Scientist: What surface does this nanobody cover on its target, ABC-three component system middle component 7 from Eubacteriales Family XII. Incertae Sedis?

The target sequence is MIFPNKVTSYEQSVLSKLPVIIKEIHKGELSIFTLYELTKSHFEEINEFVFALDVLFLLDVIDGIEGDYIHVEADK

The starting nanobody is QVQLVESGGGLVQAGGSLRLSCAASERISNFGVMGWFRQAPGKEREFVAAIIWIIDRTDYADSVKGRFTISRDNNKNTISLQMNSLKPEDTAVYYCAAGWYPLFMRRREFYDHWGQGTQVTVSS

The predicted pose of the binder on its target:
């Protein structure tokens, strides 16, 4: 997999930022835009936020997206 | 520079089958997601199918589910699209694509690398 080698700097910084996203998505159904607006002060740029969402998706914390809305399974 | 090359397109009668292949110049496991899109004349490029190898997950557009199967062959470094029960509505140029964002696998904007396309024509 290329992810670990290509995103080493994101990997180290993103792990500490995942709880910020998890906290917000556990409050209820959110659009991607709203989630970014609520959490953007914790990210250097929007691409880091997008990478964080994909990490959560691969970890099965996020189930997917429907339209612009994030779907989440019960607490993991 | 990543290069993707599609093959296997052609003319087939309705109800028939075709198998598309996509060869990559770099290991396919290096991508977060690979997939197939198609574009009919006068329409936007639309999602067909995608595969995420790390979590062994596939996804399909509703219009092709049950008829098309995406698969990978790590030894040949290819992905394939088996297309069965073809309909005239499946006529399009089919594109192989690769990207880094599996969550967004249905959105063409999140794919960074594209092939040149291969024509599939389904006659009635």
């Amino acid at each position: 997999m290329i992810f670990p080698n290509k995103v080493t700097s994101y990997e180290q910084s993103v792990l500490s930022k995942l709880p910020v996203i998890i906290k917000e998505i556990h409050k209820g159904e959110l659009s991607i835009f709203t989630l970014y607006e609520l959490t953007k002060s914790h990210f250097e740029e929007i691409n880091e936020f997008v990478f964080a969402l994909d990490v959560l998706f691969l970890l099965d914390v996020i189930d997917g997206i429907e339209g612009d809305y994030i779907h989440v399974e019960a607490d993991k | 520079q990543v290069q993707l090359v599609e093959s296997g397109g052609g003319l087939v009668q309705a109800g028939g089958s075709l198998r598309l292949s996509c060869a990559a110049s770099e290991r396919i496991s290096n991508f977060g997601v690979m997939g197939w899109f198609r574009q009919a004349p006068g329409k936007e490029r639309e999602f067909v199918a995608a595969i995420i190898w790390i979590i062994d997950r596939t996804d399909y557009a509703d219009s092709v589910k049950g008829r098309f199967t995406i698969s990978r062959d790590n030894n040949k470094n290819t992905i394939s699209l088996q297309m069965n029960s073809l309909k005239p509505e499946d006529t399009a140029v089919y594109y192989c694509a690769a990207g880094w964002y599996p969550l967004f696998m249905r959105r063409r904007e999140f794919y960074d690398h594209w092939g040149q396309g291969t024509q599939v024509t389904v006659s009635s």

Colleague: It covers a largely hydrophobic helical face, including V50, L53, F57 and L58 around the acidic D54, and an adjoining strand and loop running to D68. The binder reaches these with CDR2 and CDR3. Numbering is sequential along each chain, with no antibody scheme. All structures and binding effects here are computed by a model, not measured.

Scientist: What does N30V+P102W+F104V do to the binder in the first round?

Colleague: It is predicted to bind far more weakly. In the starting CDR3, P102 rests against target D54, F57 and L58, and F104 against I32, V50 and I65, while N30 in CDR1 has no steady contact. The variant has no reliable pose. Crowding at 102 or lost bulk at 104 could be responsible.

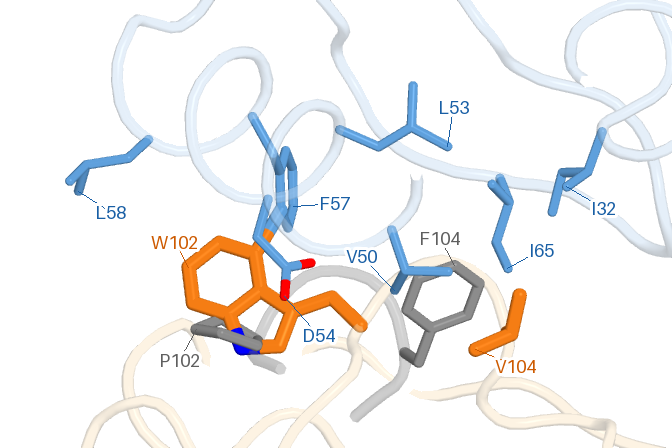
P102W+F104V near target V50, D54, F57 and I65, with old side chains gray, new ones orange and target residues blue. Throughout, dashed lines are the polar contacts of just the one model drawn; the description keeps to bonds found in a majority of the models.

Scientist: And S29T+I52Q+L103Y?

Colleague: Predicted binding is weaker. Binder S29 has no stable contact, but I52 in CDR2 touches target F57, and L103 lies among L53, F57, G64 and I65. The model cannot place the variant confidently. Polar glutamine or bulky tyrosine may fit these hydrophobic spots poorly.

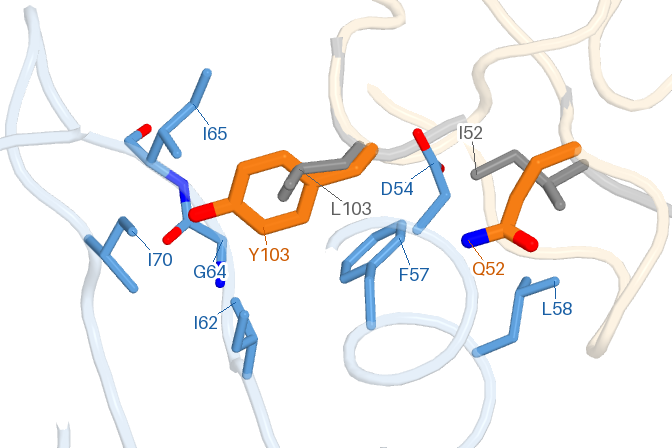
L103Y+I52Q laid onto the earlier pose, near target D54, F57 and I65.

Scientist: What about W100R+Y101L+P102S, all in CDR3?

Colleague: The model expects much weaker binding. Binder W100 makes no steady contact, but the substitutions also remove the Y101 ring from target V50 and D54, and the proline beside it. Serine may loosen a loop that proline stiffens, though the pose is too uncertain to tell.

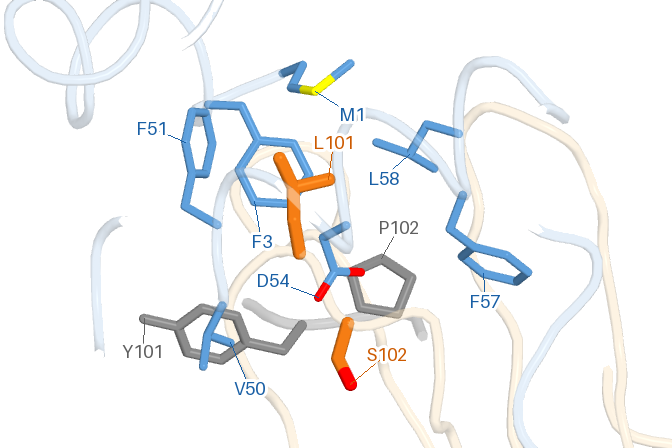
Y101L+P102S laid onto the earlier pose, near target V50, D54, F57 and L58.

Scientist: How does I52Y+I55L+R57L fare in CDR2?

Colleague: It too is predicted to bind far more weakly. Binder I52 and R57 originally lean on target F57, and I55 on L58. No trustworthy pose emerges. The replacements can all make hydrophobic contacts, so shape or the lost charge may matter.

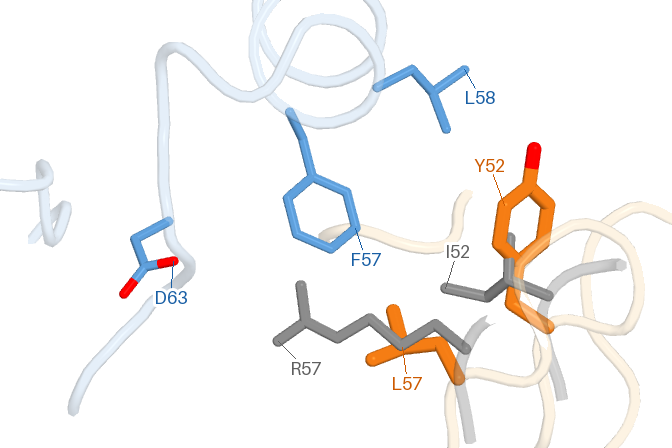
R57L+I52Y near target F57, L58 and D63.

Scientist: What happens with Y101H alone?

Colleague: It is predicted to bind far more tightly and becomes the working design. Histidine keeps tyrosine's packing against target V50 and D54 and adds a hydrogen bond to D54. Its shorter ring probably puts a donor where the carboxylate can reach it.

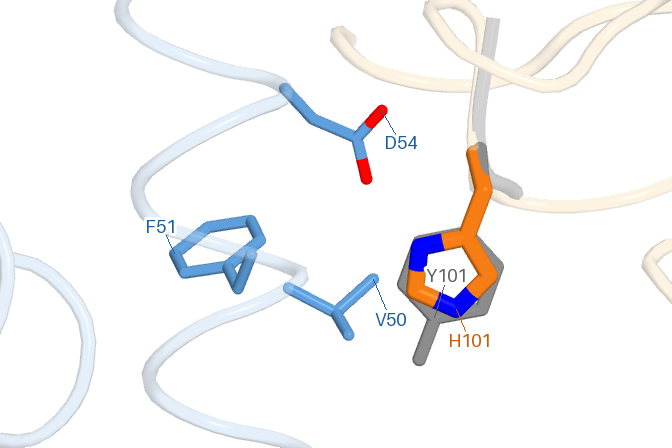
Y101H near target V50, F51 and D54.

Scientist: Building on that, what about I55G+F104W+R107N?

Colleague: This is expected to bind more weakly than the working design. Binder W104 keeps phenylalanine's contacts and also reaches target L53 and D54. However, G55 gives up the packing on target L58, and N107 loses arginine's hydrogen bond to the G67 backbone. Those losses may outweigh the larger ring, or tryptophan may itself fit badly.

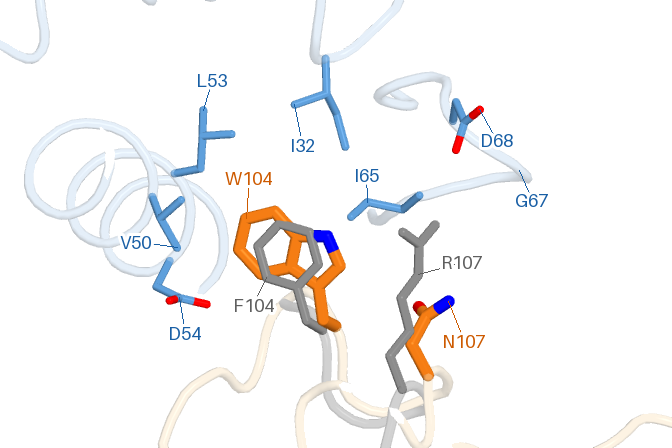
F104W+R107N near target V50, L53, D54, I65 and G67.

Scientist: And R57K+W100F+H101F?

Colleague: Predicted binding is much weaker. Binder F101 still sits against target V50 and D54 but cannot make histidine's hydrogen bond. Binder K57 only grazes target F57 and lacks the salt bridge that arginine makes with D60 in the working design. Position 100 loses a marginal contact. The missing bond at 101 fits the previous histidine result, but it is not isolated here.

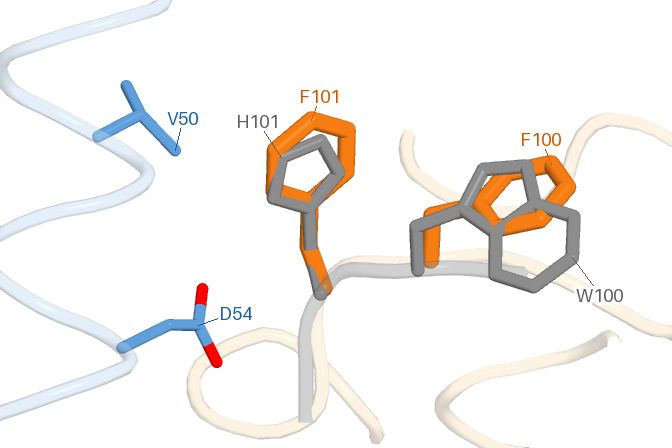
H101F+W100F near target V50 and D54.

Scientist: What does the conservative R107K do?

Colleague: It leaves predicted binding about the same, and the working design stays. Arginine's hydrogen bond to the target G67 backbone gives way to light contact with I65, G67 and D68. Lysine keeps a positive charge near the acidic D68, which may be enough.

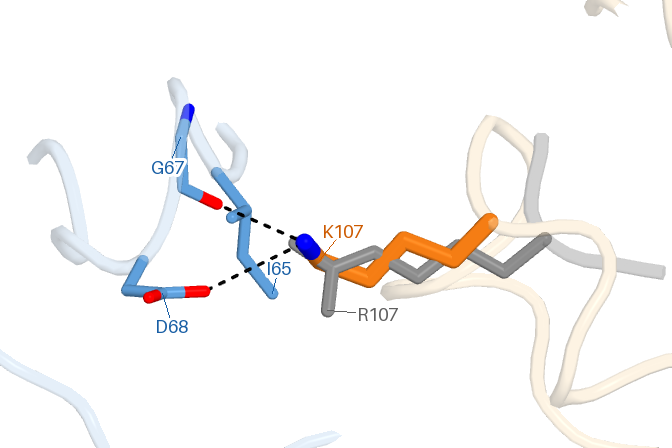
R107K near target I65, G67 and D68.

Scientist: How about F31R+H101Y+F104Y?

Colleague: That variant is predicted to bind far more weakly. Binder F31 has no steady contact, but H101Y undoes the earlier gain, and F104Y adds a hydroxyl to a ring that sits among target I32, V50 and I65. Either could hurt, though there is no dependable pose to check.

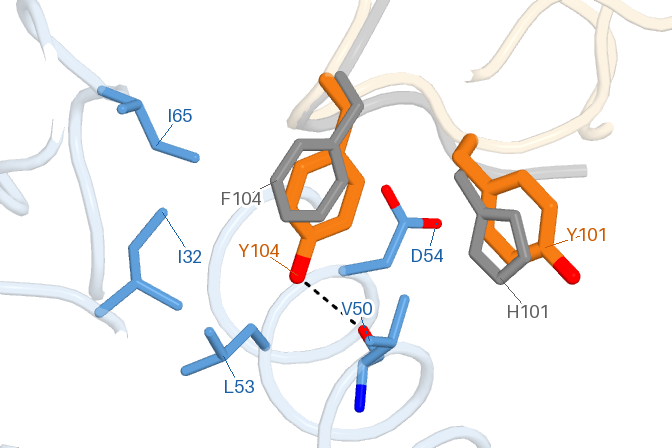
F104Y+H101Y near target I32, V50, D54 and I65.

Scientist: What comes of M105R?

Colleague: Predicted binding hardly changes, so it is not kept. Methionine lies against target F57, whereas arginine only brushes it. Meanwhile binder I55 gains contact with F57 and binder F104 loses target I32, so the small shifts may cancel.

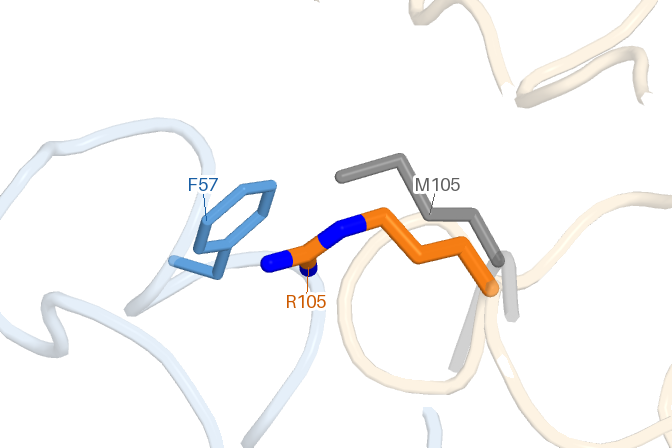
M105R beside target F57.

Scientist: And in the combination G32N+L103A+M105R?

Colleague: This is predicted to bind more tightly and becomes the working design. Alanine at 103 gives up leucine's packing on target L53, G64 and I65, keeps its contacts with D54 and F57, including the backbone hydrogen bond to D54, and gains a backbone-to-backbone hydrogen bond with I65. Binder R105 now lies against F57 and hydrogen-bonds to the target D63 backbone, while binder R106 forms a salt bridge with E66. Binder F104 trades target I32 for L53, and binder N32 has no steady contact. The smaller side chain may let CDR3 settle against the strand, though this round cannot divide the credit.

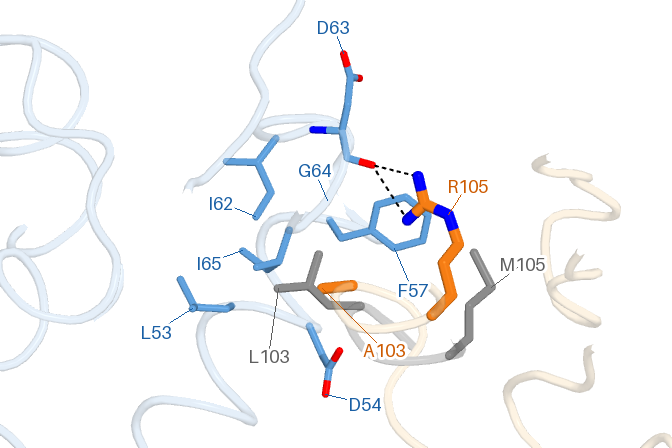
L103A+M105R near target D54, F57, D63 and I65.

Scientist: What does R107Y do from there?

Colleague: The prediction is far weaker binding. Tyrosine touches target I65 and hydrogen-bonds to G67 and D68, but the salt bridge arginine makes with D68 in this design is gone. Binder D62 also comes near target E66, a like charge, although binder R57 gains a salt bridge with D63. Since lysine is tolerated at 107, positive charge seems more useful here than extra hydrogen bonds.

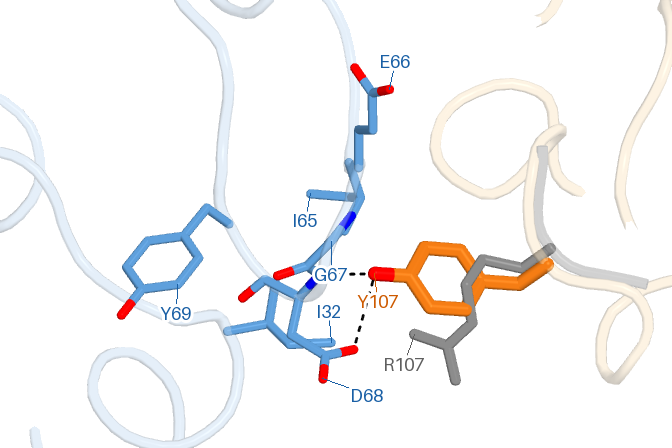
R107Y near target I65, E66, G67 and D68.

Scientist: And I52D?

Colleague: It is expected to bind more weakly. Isoleucine packs against target F57, while aspartate scarcely reaches it, and a carboxylate is probably a poor neighbor for that ring. Elsewhere, binder P102 loses contact with target D54, and binder R57 pairs with target D60 but approaches the like-charged K76.

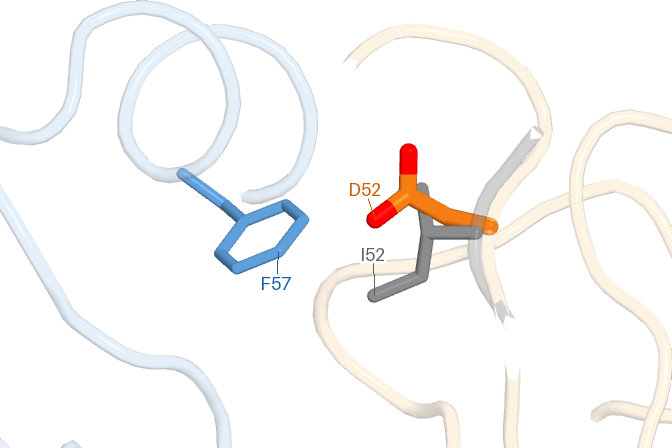
I52D beside target F57.

Scientist: What if A103L puts the leucine back?

Colleague: Predicted binding weakens. Leucine touches more of the target, adding L53, I62 and G64, but the backbone hydrogen bond with I65 disappears. Binder R105 also loses target F57 and D63, and F104 loses L53. This isolates alanine's benefit in this design and suggests that bulk holds the loop off the strand.

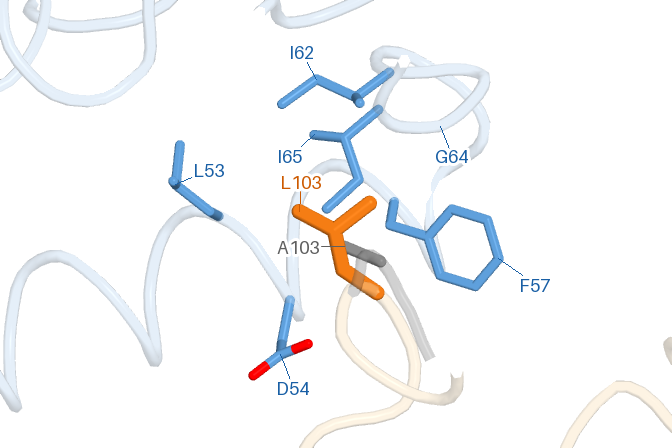
A103L near target L53, F57, I62, G64 and I65.

Scientist: How does W53I+W100N+R107K fare?

Colleague: The model predicts tighter binding, making this the working design. Binder position 53 has no steady contact before or after, and 100 only skims target D54 either way. K107 keeps the hydrogen bond to the target G67 backbone but loses the D68 salt bridge. Binder I54 gains contact with target L58, and F104 with target D54. The contacts do not clearly explain the gain; removing the tryptophans may help the loops settle.

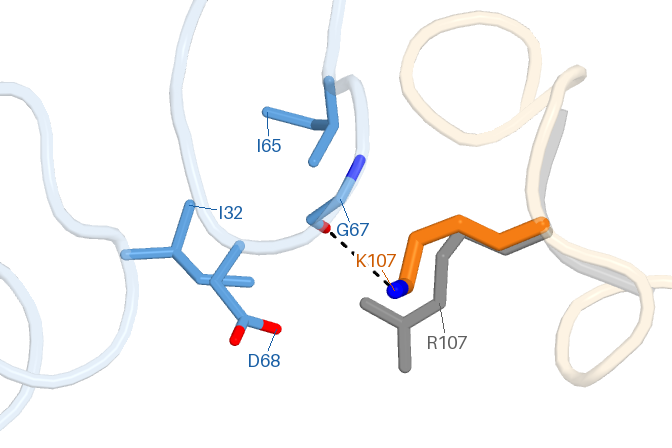
R107K near target I65, G67 and D68.

Scientist: And A103L+R105M+K107R?

Colleague: It is predicted to bind more weakly. Binder R107 regains the salt bridge with target D68, but L103 again lacks the backbone bond with I65, and M105 loses the bond to D63 and hardly meets F57. Binder I54 and I55 also lose contact with target L58 and F57, respectively. This agrees with leucine's effect alone, though the other substitutions may contribute.

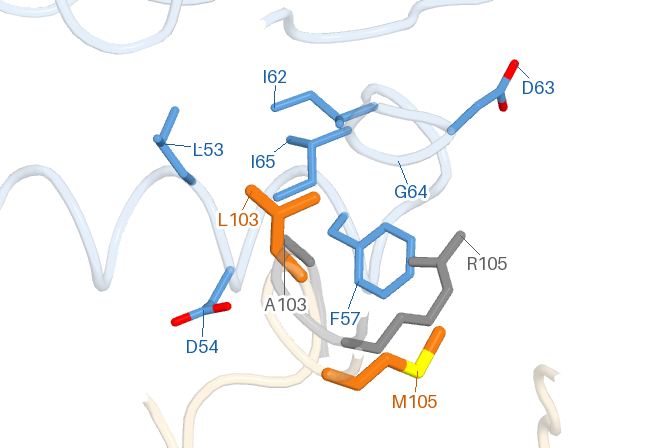
A103L+R105M near target F57, D63, G64 and I65.

Scientist: So which design is best overall?

Colleague: The one carrying G32N+W53I+W100N+Y101H+L103A+M105R+R107K. It has a confidently modelled interface and is predicted to bind far more tightly than the start.

Its sequence is QVQLVESGGGLVQAGGSLRLSCAASERISNFNVMGWFRQAPGKEREFVAAIIIIIDRTDYADSVKGRFTISRDNNKNTISLQMNSLKPEDTAVYYCAAGNHPAFRRKREFYDHWGQGTQVTVSS

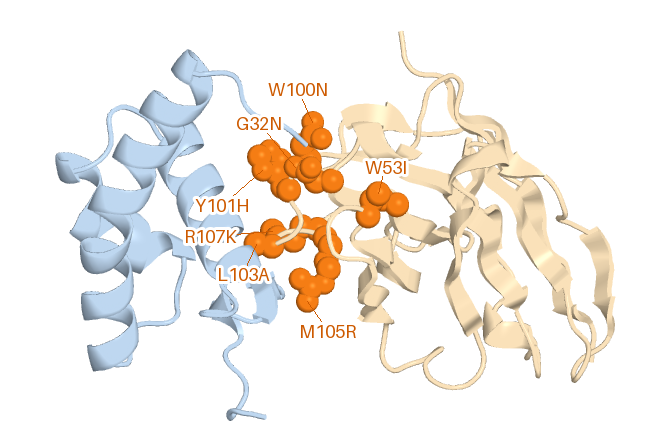
The whole final complex, with the target pale blue, the binder pale orange and side chains that differ from the start as orange spheres.

Scientist: What does this target want from a binder?

Colleague: The predictions favor hydrophobic cover for its helix and well-placed polar partners for D54, the strand and the loop. The clearest binder preferences are histidine at 101, bonding to target D54, a small alanine at 103, whose backbone can meet target I65, and a positive side chain at 107. Binder I52, I54, I55 and P102 cover target F57 and L58, while F104 and F110 cover V50, although only I52 among these is varied alone. Binder R105 and R106 add bonds to target D63 and E66, with R105's bond appearing only alongside A103.

The predictions argue against aspartate at binder position 52, tyrosine at 101 or 107, and leucine at 103 once the loop can reach the strand. On this surface, a larger side chain that touches more of the target can still weaken predicted binding.